The target is a corrinoid adenosyltransferase from Pseudomonadota: MRLGKITTRTGDDGTTGLADGSRLPKDHPRIVAIGSVDELNSHLGLLLTEALPDEVRAELLRIQNDLFDFGGMLATPGAPFDAGKLARLDEAITRYNADLPPLREFILPGGTRAAALCHVSRSVARRAERDFNSLVQNEIAPREGLQYLNRLSDLLFVLCRVLNLAAGQPETLWQR

The starting binder is an antibody Fv: VH: QVQLQQSGAELVRPGTSVKISCKASGYTFTIFKIGWVKQRPGHGLEWIGDIRHKSGITNYNEKFKGKATLTADTSSSTAYMQLSSLTSEDSAVYFCATQRQPDKYWGQGTTLTVSS VL: DIQMTQSSSSFSVSLGDRTTITCKASEDVLNMVAWFQQKPGNAPRLLISGASKLETGVPSRFSGSGSGKDYTLSITSLQTEDVATYYCQQAFDRPRTFGGGTKLEIK

Co-folded model of the target and the binder:
Amino acid sequence: MRLGKITTRTGDDGTTGLADGSRLPKDHPRIVAIGSVDELNSHLGLLLTEALPDEVRAELLRIQNDLFDFGGMLATPGAPFDAGKLARLDEAITRYNADLPPLREFILPGGTRAAALCHVSRSVARRAERDFNSLVQNEIAPREGLQYLNRLSDLLFVLCRVLNLAAGQPETLWQR
Amino acid sequence: QVQLQQSGAELVRPGTSVKISCKASGYTFTIFKIGWVKQRPGHGLEWIGDIRHKSGITNYNEKFKGKATLTADTSSSTAYMQLSSLTSEDSAVYFCATQRQPDKYWGQGTTLTVSS
Amino acid sequence: DIQMTQSSSSFSVSLGDRTTITCKASEDVLNMVAWFQQKPGNAPRLLISGASKLETGVPSRFSGSGSGKDYTLSITSLQTEDVATYYCQQAFDRPRTFGGGTKLEIK
């Protein structure tokens, strides 16, 4: 059994433990970044409760596993970043963009429920990127992680458009 | 509701080509992809590829690249699959299908017989 | 490609019995598994998506379960209209792949 208890109270003193046994304040940049990545992954879990095209669902499930690994990397100081995960995002962006018409104007976030949830996840990914950048600037962490979160927000934007297209939902253009 | 109607059975000679149609009706504006599946007796079901109805963008199973060519005509809501350089191994029932959540819709199938 | 293996090609089953059909993926497919029923002369019919979600209009005697590489379709209280071939499919990675099928027959 992977879990025996649902509460430990080990964090009641305002600190939390890392995989190497060290402890940090809960507001430490590393802990903030871990939390932001976990929040992002939770939003993807919410998005996955919607009806989605099979290809998109498979992509999001792969990303959730990669974000779980990303959080583990953050919880293990000195752990390397797996560059293959970045390459997979690049390939996916190219593939999904090929399905989309070009944009002539900015779009407003929204559309179907699934597309709106995907836009929320995109915004959370951008915040997770900022939180991770703060860690890179103040502590040793792999810069490739920053590239990953940036690319993930790009993919989620592309997927928002794919989800609206799949549903026959027109995108709302920004009125100048 | 969506309905997929395929063209009728074909009897053709080896080395020729055939084009199978799949016409969508009902709520066709919500169809994102039309997929194609091959079924031979004793070989089960094989995914050939799919086409995005509106954009015409295709993805192929590598096994069928060069064998199958998928196209779509948005104005008639019809997808097509052309099979080239036919051999006896291409004799099968071919289905088209949509990917709609929660339901997936299938055409009735098109039997292709390649004989000399 | 991800292989989907249905180890039994056919079963003979009595009316009213419970039966299970298994499907094994060569890699973890993260529950992106569908089950189809096909009767002779007809197109496949989707029964289960996402490993366990019963599709609209499918009798509740059908259920799906599994995770990782191992997936199961269960039929309780078998009826005459359940005589068919059943296929699993993974939709996790390209190309989509099907199991070889399992034919149910009445004793």

Numbering runs sequentially along each chain. Antibody residues are marked HC (heavy chain) or LC (light chain), and unmarked residues belong to the target. All structures here are predicted, and every effect on binding is computed from them rather than measured.

The site is mostly helical. The target's acidic Asp54 forms salt bridges with HC Lys104 and LC Arg96, Glu55 with HC Lys33 and HC Arg52, and Asp99 with HC Arg52. Among its nonpolar residues, Leu61 meets LC Leu30 and LC Met32, while Leu165 meets HC Phe32. Each step mutates the working design, the best sequence so far.

## Step 1: LC 32 and 91

LC Met32Ile with LC Ala91Thr scores far below the starting design. Beforehand, the methionine lies against Asp54, Arg57 and Leu61, and the alanine against Asp54. Both replacements branch near the backbone and may fit poorly, but the variant cannot be placed reliably enough to tell.

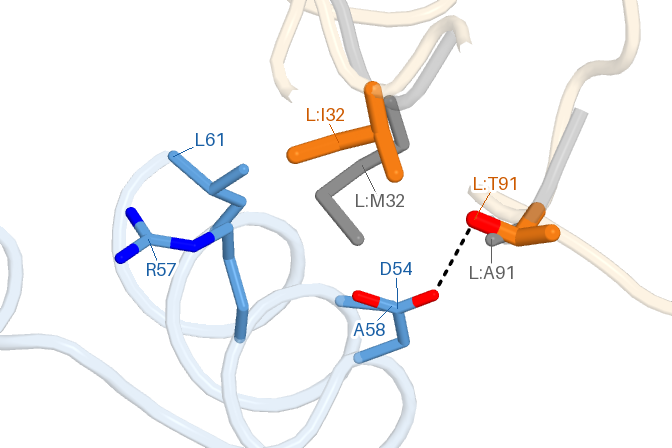
LC Met32Ile and LC Ala91Thr near Asp54, Arg57 and Leu61, with old side chains gray, new ones orange and target residues blue. Throughout, dashed lines are the polar contacts of just the one model drawn; the description keeps to bonds found in a majority of the models.

## Step 2: HC 52 and LC 93

Combining HC Arg52Trp with LC Asp93Ser is expected to hurt. The arginine's salt bridges to Glu55 and Asp99 disappear. In a different pose, tryptophan hydrogen-bonds to the Asp99 backbone and touches Leu100, Leu165 and Ala166, while serine loses the aspartate's faint contact with Arg62. The new packing may not repay the lost charge pairing.

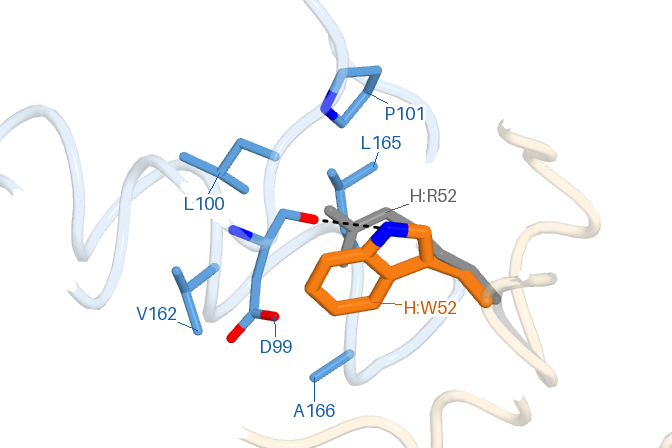
HC Arg52Trp near Asp99, Leu100 and Leu165, with the old binder laid onto the new pose.

## Step 3: LC 30 and 91

LC Leu30Tyr with LC Ala91Pro scores above the working design, and both are carried forward. The positions keep their respective partners, Leu61 and Asp54, while LC Met32 gains contact with Ala58 and LC Phe92 with Leu61. A broader ring or a stiffer loop may seat the light chain better against this helix.

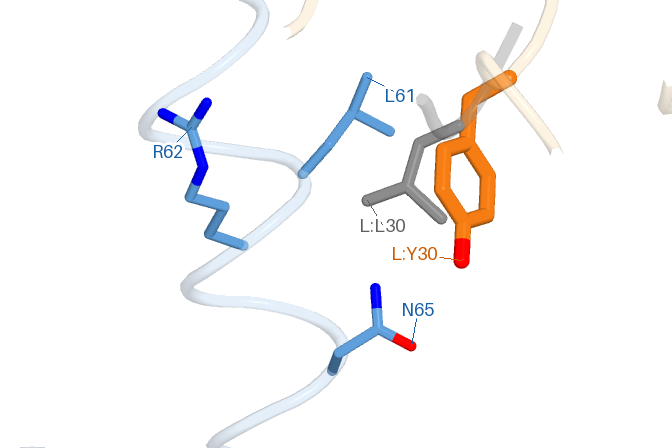
LC Leu30Tyr beside Leu61, Arg62 and Asn65.

## Step 4: HC 32 and LC 91

HC Phe32Ile plus LC Pro91Phe is expected to hurt badly. The original phenylalanine now spans Asp99, Val162 and Ala166, and the proline rests on Asp54. The variant has no dependable pose, so lost aromatic coverage and crowding at Asp54 are only possibilities.

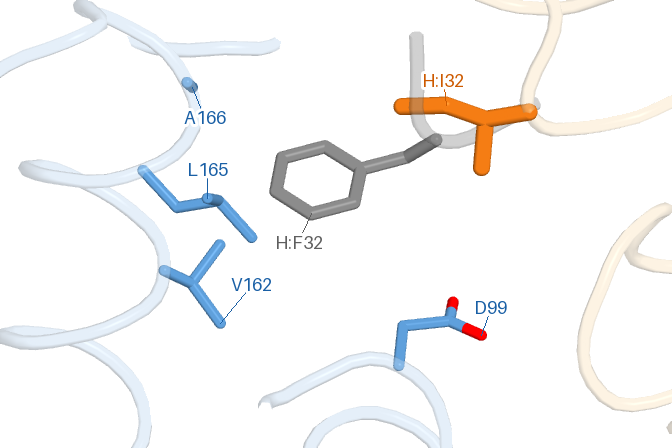
HC Phe32Ile near Asp99, Val162, Leu165 and Ala166.

## Step 5: HC 31

HC Ile31Asn scores far below the working design. Isoleucine has no stable target contact here, whereas asparagine hydrogen-bonds to the Leu165 backbone, and HC Arg52 loses contact with the like-charged Arg95. These changes do not explain the drop, but they show that an extra hydrogen bond need not improve a design.

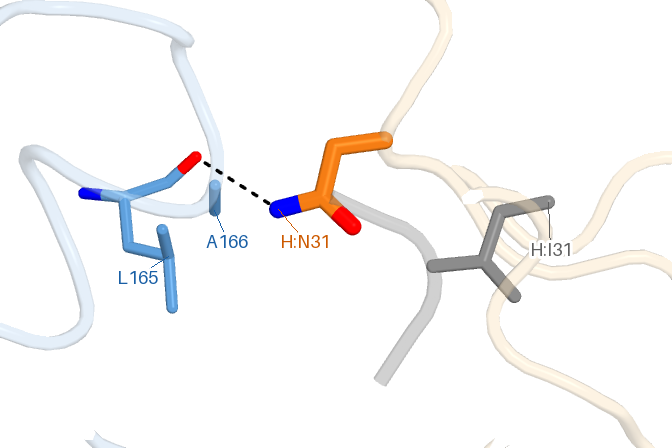
HC Ile31Asn beside Leu165 and Ala166.

## Step 6: HC 34, 101 and 102

Together, HC Ile34Met, HC Gln101Met and HC Pro102Thr are expected to help, and all join the working design. Where glutamine touches only Leu52, HC Met101 lies along Ala51, Leu52 and Pro53 and makes a backbone-to-backbone hydrogen bond with Asp54. HC Thr102 also hydrogen-bonds to Asp54, replacing a proline with no lasting contact. HC 34 stays off the target.

A flexible, nonpolar methionine plausibly suits this nonpolar loop, though the credit belongs to the group.

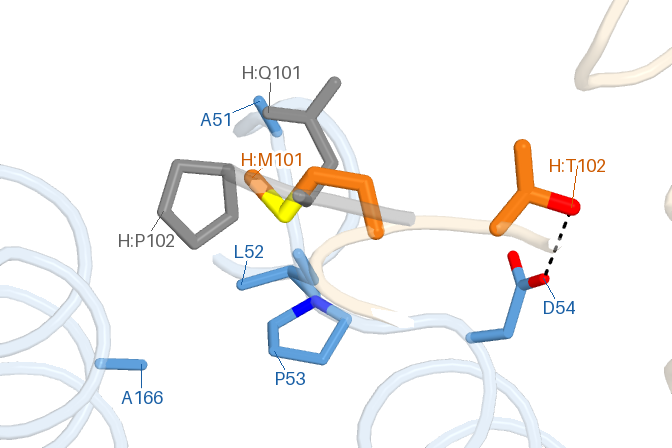
HC Gln101Met and HC Pro102Thr near Ala51, Leu52, Pro53 and Asp54.

## Step 7: HC 31 and LC 32

With HC Ile31Asn and LC Met32Ile, the variant scores far below the working design. HC Ile31 by now rests on Leu165 and Ala166, but asparagine only grazes Leu165 and Gly168. LC Ile32 retains methionine's partners, although LC Phe92 loses Leu61. Poorer nonpolar packing on either chain could be responsible.

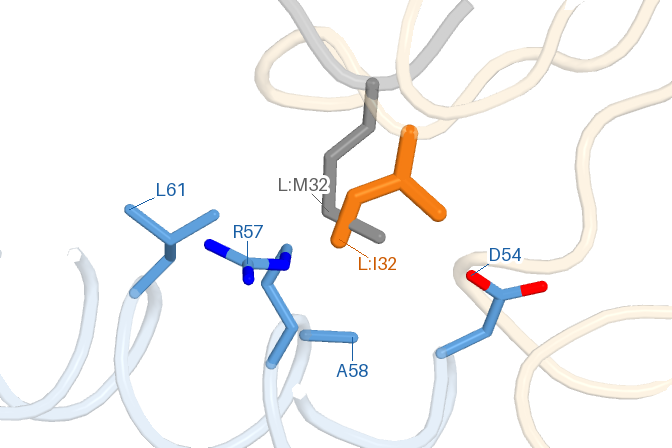
LC Met32Ile against Asp54, Arg57, Ala58 and Leu61.

## Step 8: HC 31, LC 32 and 91

HC Ile31Asn, LC Met32Ile and LC Pro91Thr are expected to hurt considerably. Threonine keeps proline's contact with Asp54 and adds a hydrogen bond to it. However, HC Asn31 lacks the Ala166 contact, and LC Phe92 again loses Leu61. The new bond does not rescue the pair from step 7.

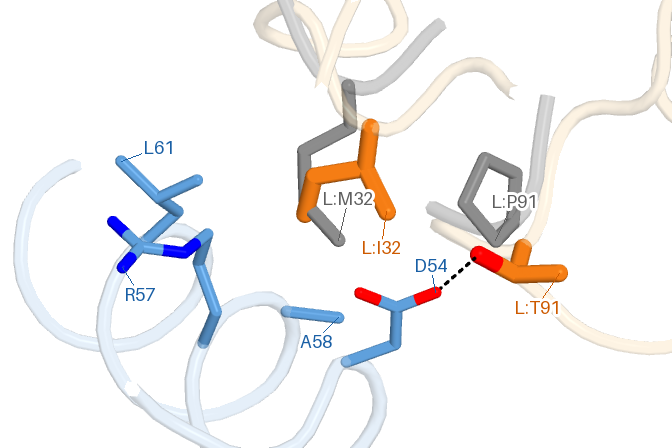
LC Met32Ile and LC Pro91Thr near Asp54, Arg57 and Leu61.

## Step 9: LC 32

On its own, LC Met32Ile scores far below the working design. Methionine covers Asp54, Arg57, Ala58 and Leu61, while isoleucine here reaches only Arg57 and Leu61. Asp54 also loses its hydrogen bond with HC Thr102 and its salt bridge with LC Arg96. Since isoleucine keeps methionine's partners in steps 7 and 8, the unbranched chain's advantage may lie in fit as much as reach.

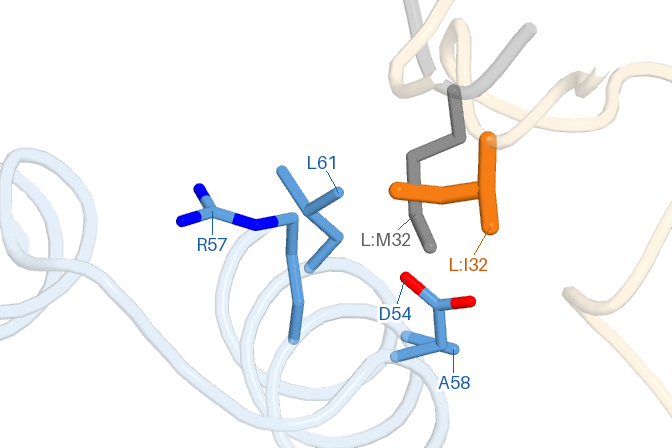
LC Met32Ile beside Asp54, Arg57, Ala58 and Leu61.

## Step 10: HC 57

HC Ile57Leu scores about level with the working design and is not kept. Both isomers merely brush Arg95 and Ala98, so their shape probably matters little.

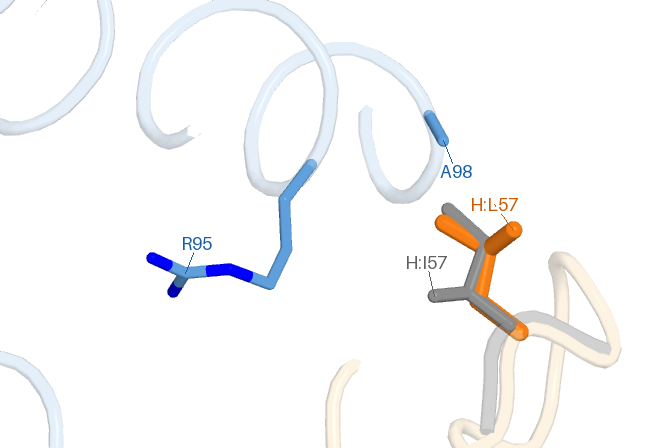
HC Ile57Leu near Arg95 and Ala98.

## Step 11: HC 54 and 55

Pairing HC Lys54Met with HC Ser55Tyr is expected to hurt severely. The lysine sits against Asp99 and the serine against Ala98. Removing a positive charge beside an acid, or adding a bulky ring, could disturb this edge, but the variant's placement is too uncertain to say.

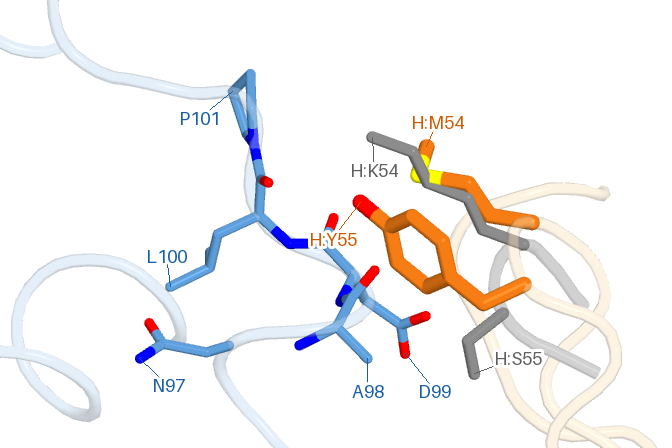
HC Lys54Met and HC Ser55Tyr near Ala98 and Asp99, with the variant laid onto the earlier design's pose.

## Step 12: LC 55

LC Glu55Ala scores above the working design and is adopted. Neither side chain makes a persistent target contact. Elsewhere, HC Phe29 gains Gly168 and HC Phe32 gains Asp99 and Ala166, while HC Ile31 and HC Ser55 lose their packing. The effect appears indirect, perhaps through loop repositioning or less negative charge facing an acidic site.

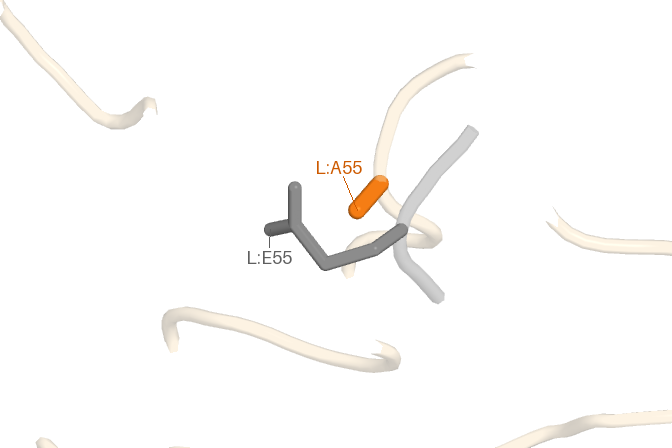
LC Glu55Ala, with no target residue close enough to be drawn.

## Step 13: HC 33 and LC 91

HC Lys33Tyr with LC Pro91Lys is expected to hurt. Tyrosine trades a salt bridge to target Glu55 for a hydrogen bond and packing, while the new lysine adds a salt bridge to Asp54. The pose shifts, and HC Phe29 loses Gly168 and HC Phe32 loses Asp99. The new charge pair may come at the expense of overall fit.

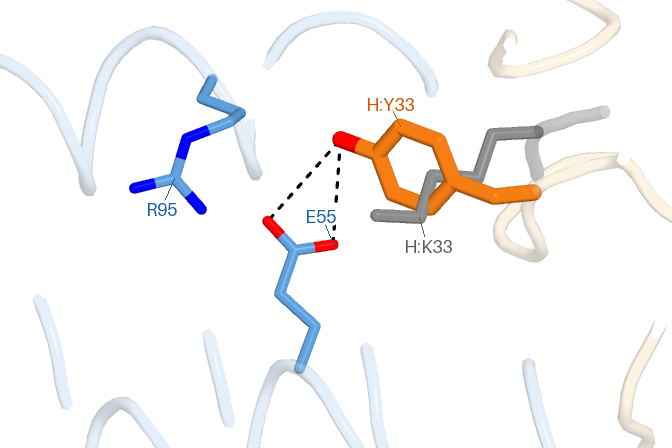
HC Lys33Tyr beside target Glu55 and Arg95.

## Step 14: HC 29

HC Phe29Asn is expected to make little difference, and the working design stands. The ring's packing against Gly168 gives way to a glancing contact with Leu165, while HC Lys54 gains contact with Asp99. The Gly168 contact thus looks dispensable.

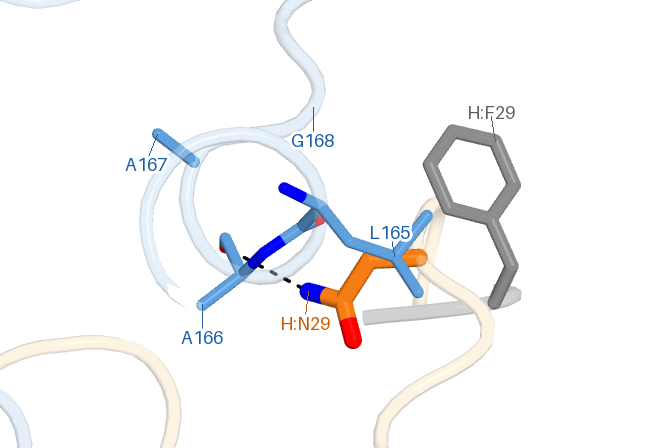
HC Phe29Asn near Leu165 and Gly168.

## Step 15: HC 32 and 54, LC 91

The combination of HC Phe32His, HC Lys54Arg and LC Pro91Thr scores below the working design. Histidine keeps Ala166 but loses Asp99 and Leu165. Arginine exchanges lysine's hydrogen bond to the Leu100 backbone for packing against Asp99 and Pro101, and threonine again hydrogen-bonds to Asp54. The smaller, more polar ring is a plausible cause, though it is not tested alone.

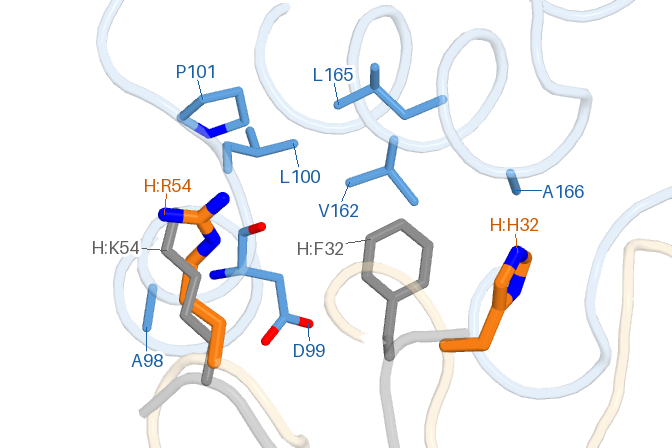
HC Phe32His and HC Lys54Arg near Asp99, Pro101, Leu165 and Ala166.

## Step 16: HC 55 and LC 30

HC Ser55Tyr plus LC Tyr30Asn is expected to hurt greatly. At HC 55, serine skims Ala98 and tyrosine only skims Asp99 and Pro101. At LC 30, a ring lying on Leu61 becomes a small amide that scarcely reaches Leu61 and Asn65. Uncovering the leucine could be costly, but HC Ser55Tyr also features in the large drop of step 11.

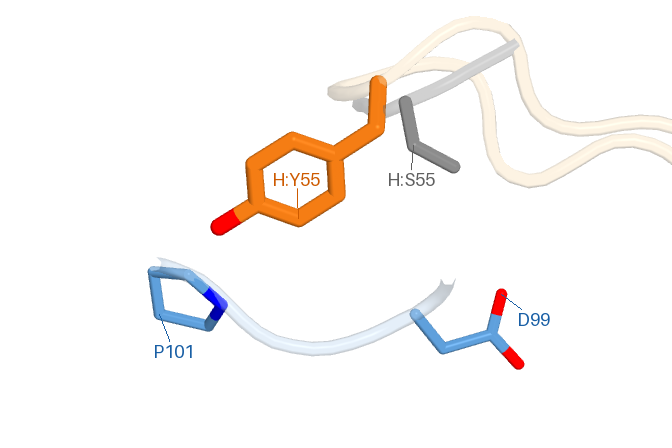
HC Ser55Tyr near Asp99 and Pro101, with the old binder laid onto the new pose.

## Step 17: HC 33 and 54

HC Lys33Tyr with HC Lys54Arg scores about the same as the working design, so neither is kept. Tyrosine makes only slight contact with target Glu55, giving up the salt bridge, and arginine again swaps the Leu100 hydrogen bond for contact with Asp99. Unless their effects cancel, both are tolerated, which points toward the other mutations in steps 13 and 15.

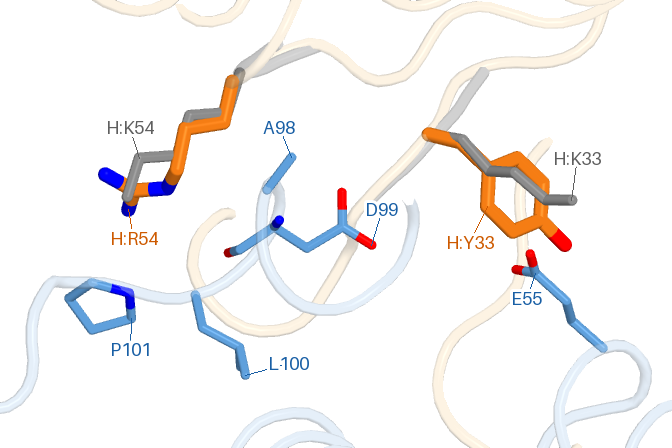
HC Lys33Tyr and HC Lys54Arg near target Glu55, Asp99 and Leu100.

## The resulting design

The best design carries LC Leu30Tyr, LC Glu55Ala, LC Ala91Pro, HC Ile34Met, HC Gln101Met and HC Pro102Thr. It scores far above the start, and its interface is predicted with confidence.

Its sequence is: VH: QVQLQQSGAELVRPGTSVKISCKASGYTFTIFKMGWVKQRPGHGLEWIGDIRHKSGITNYNEKFKGKATLTADTSSSTAYMQLSSLTSEDSAVYFCATQRMTDKYWGQGTTLTVSS VL: DIQMTQSSSSFSVSLGDRTTITCKASEDVYNMVAWFQQKPGNAPRLLISGASKLATGVPSRFSGSGSGKDYTLSITSLQTEDVATYYCQQPFDRPRTFGGGTKLEIK

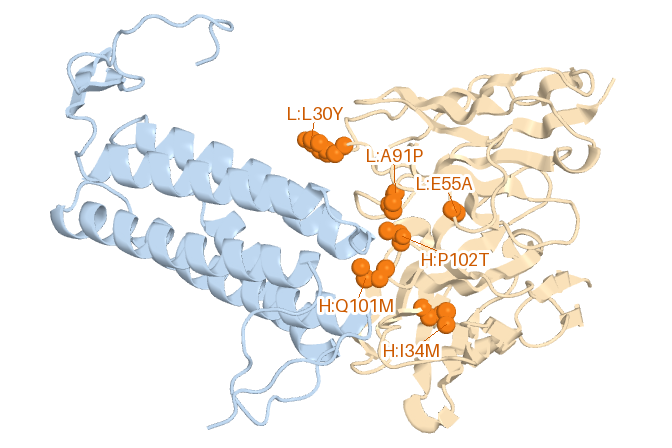
The whole final complex, with the target pale blue, the binder pale orange and side chains that differ from the start as orange spheres.

The predictions favor nonpolar packing around a set of paired charges. Along the helix from Asp54 to Leu61, the clearest preference is for flexible methionine over isoleucine at LC 32, accompanied by aromatic LC Tyr30 and LC Phe92 and compact LC Pro91. Aromatic HC Phe32 covers Leu165 and Ala166, nonpolar HC Met101 ends up against Pro53, Ala166 and Ala167, and HC Thr102 meets Ala51.

The favored design also answers the target's charges: Asp54 with HC Lys104 and a hydrogen bond from HC Gln99, Asp99 with HC Arg52, and Arg62 with LC Asp93. Target Glu55 pairs with HC Arg52, LC Arg94 and the apparently replaceable HC Lys33. Even without lasting contacts, alanine is preferred to glutamate at LC 55, and isoleucine to asparagine at HC 31.

The predictions argue most firmly against LC Met32Ile and HC Ile31Asn. Combined mutations also caution against replacing HC Arg52, HC Phe32, LC Tyr30 or LC Pro91, and against tyrosine at HC 55. An added hydrogen bond or salt bridge is no assurance of better predicted binding when the packing around it suffers.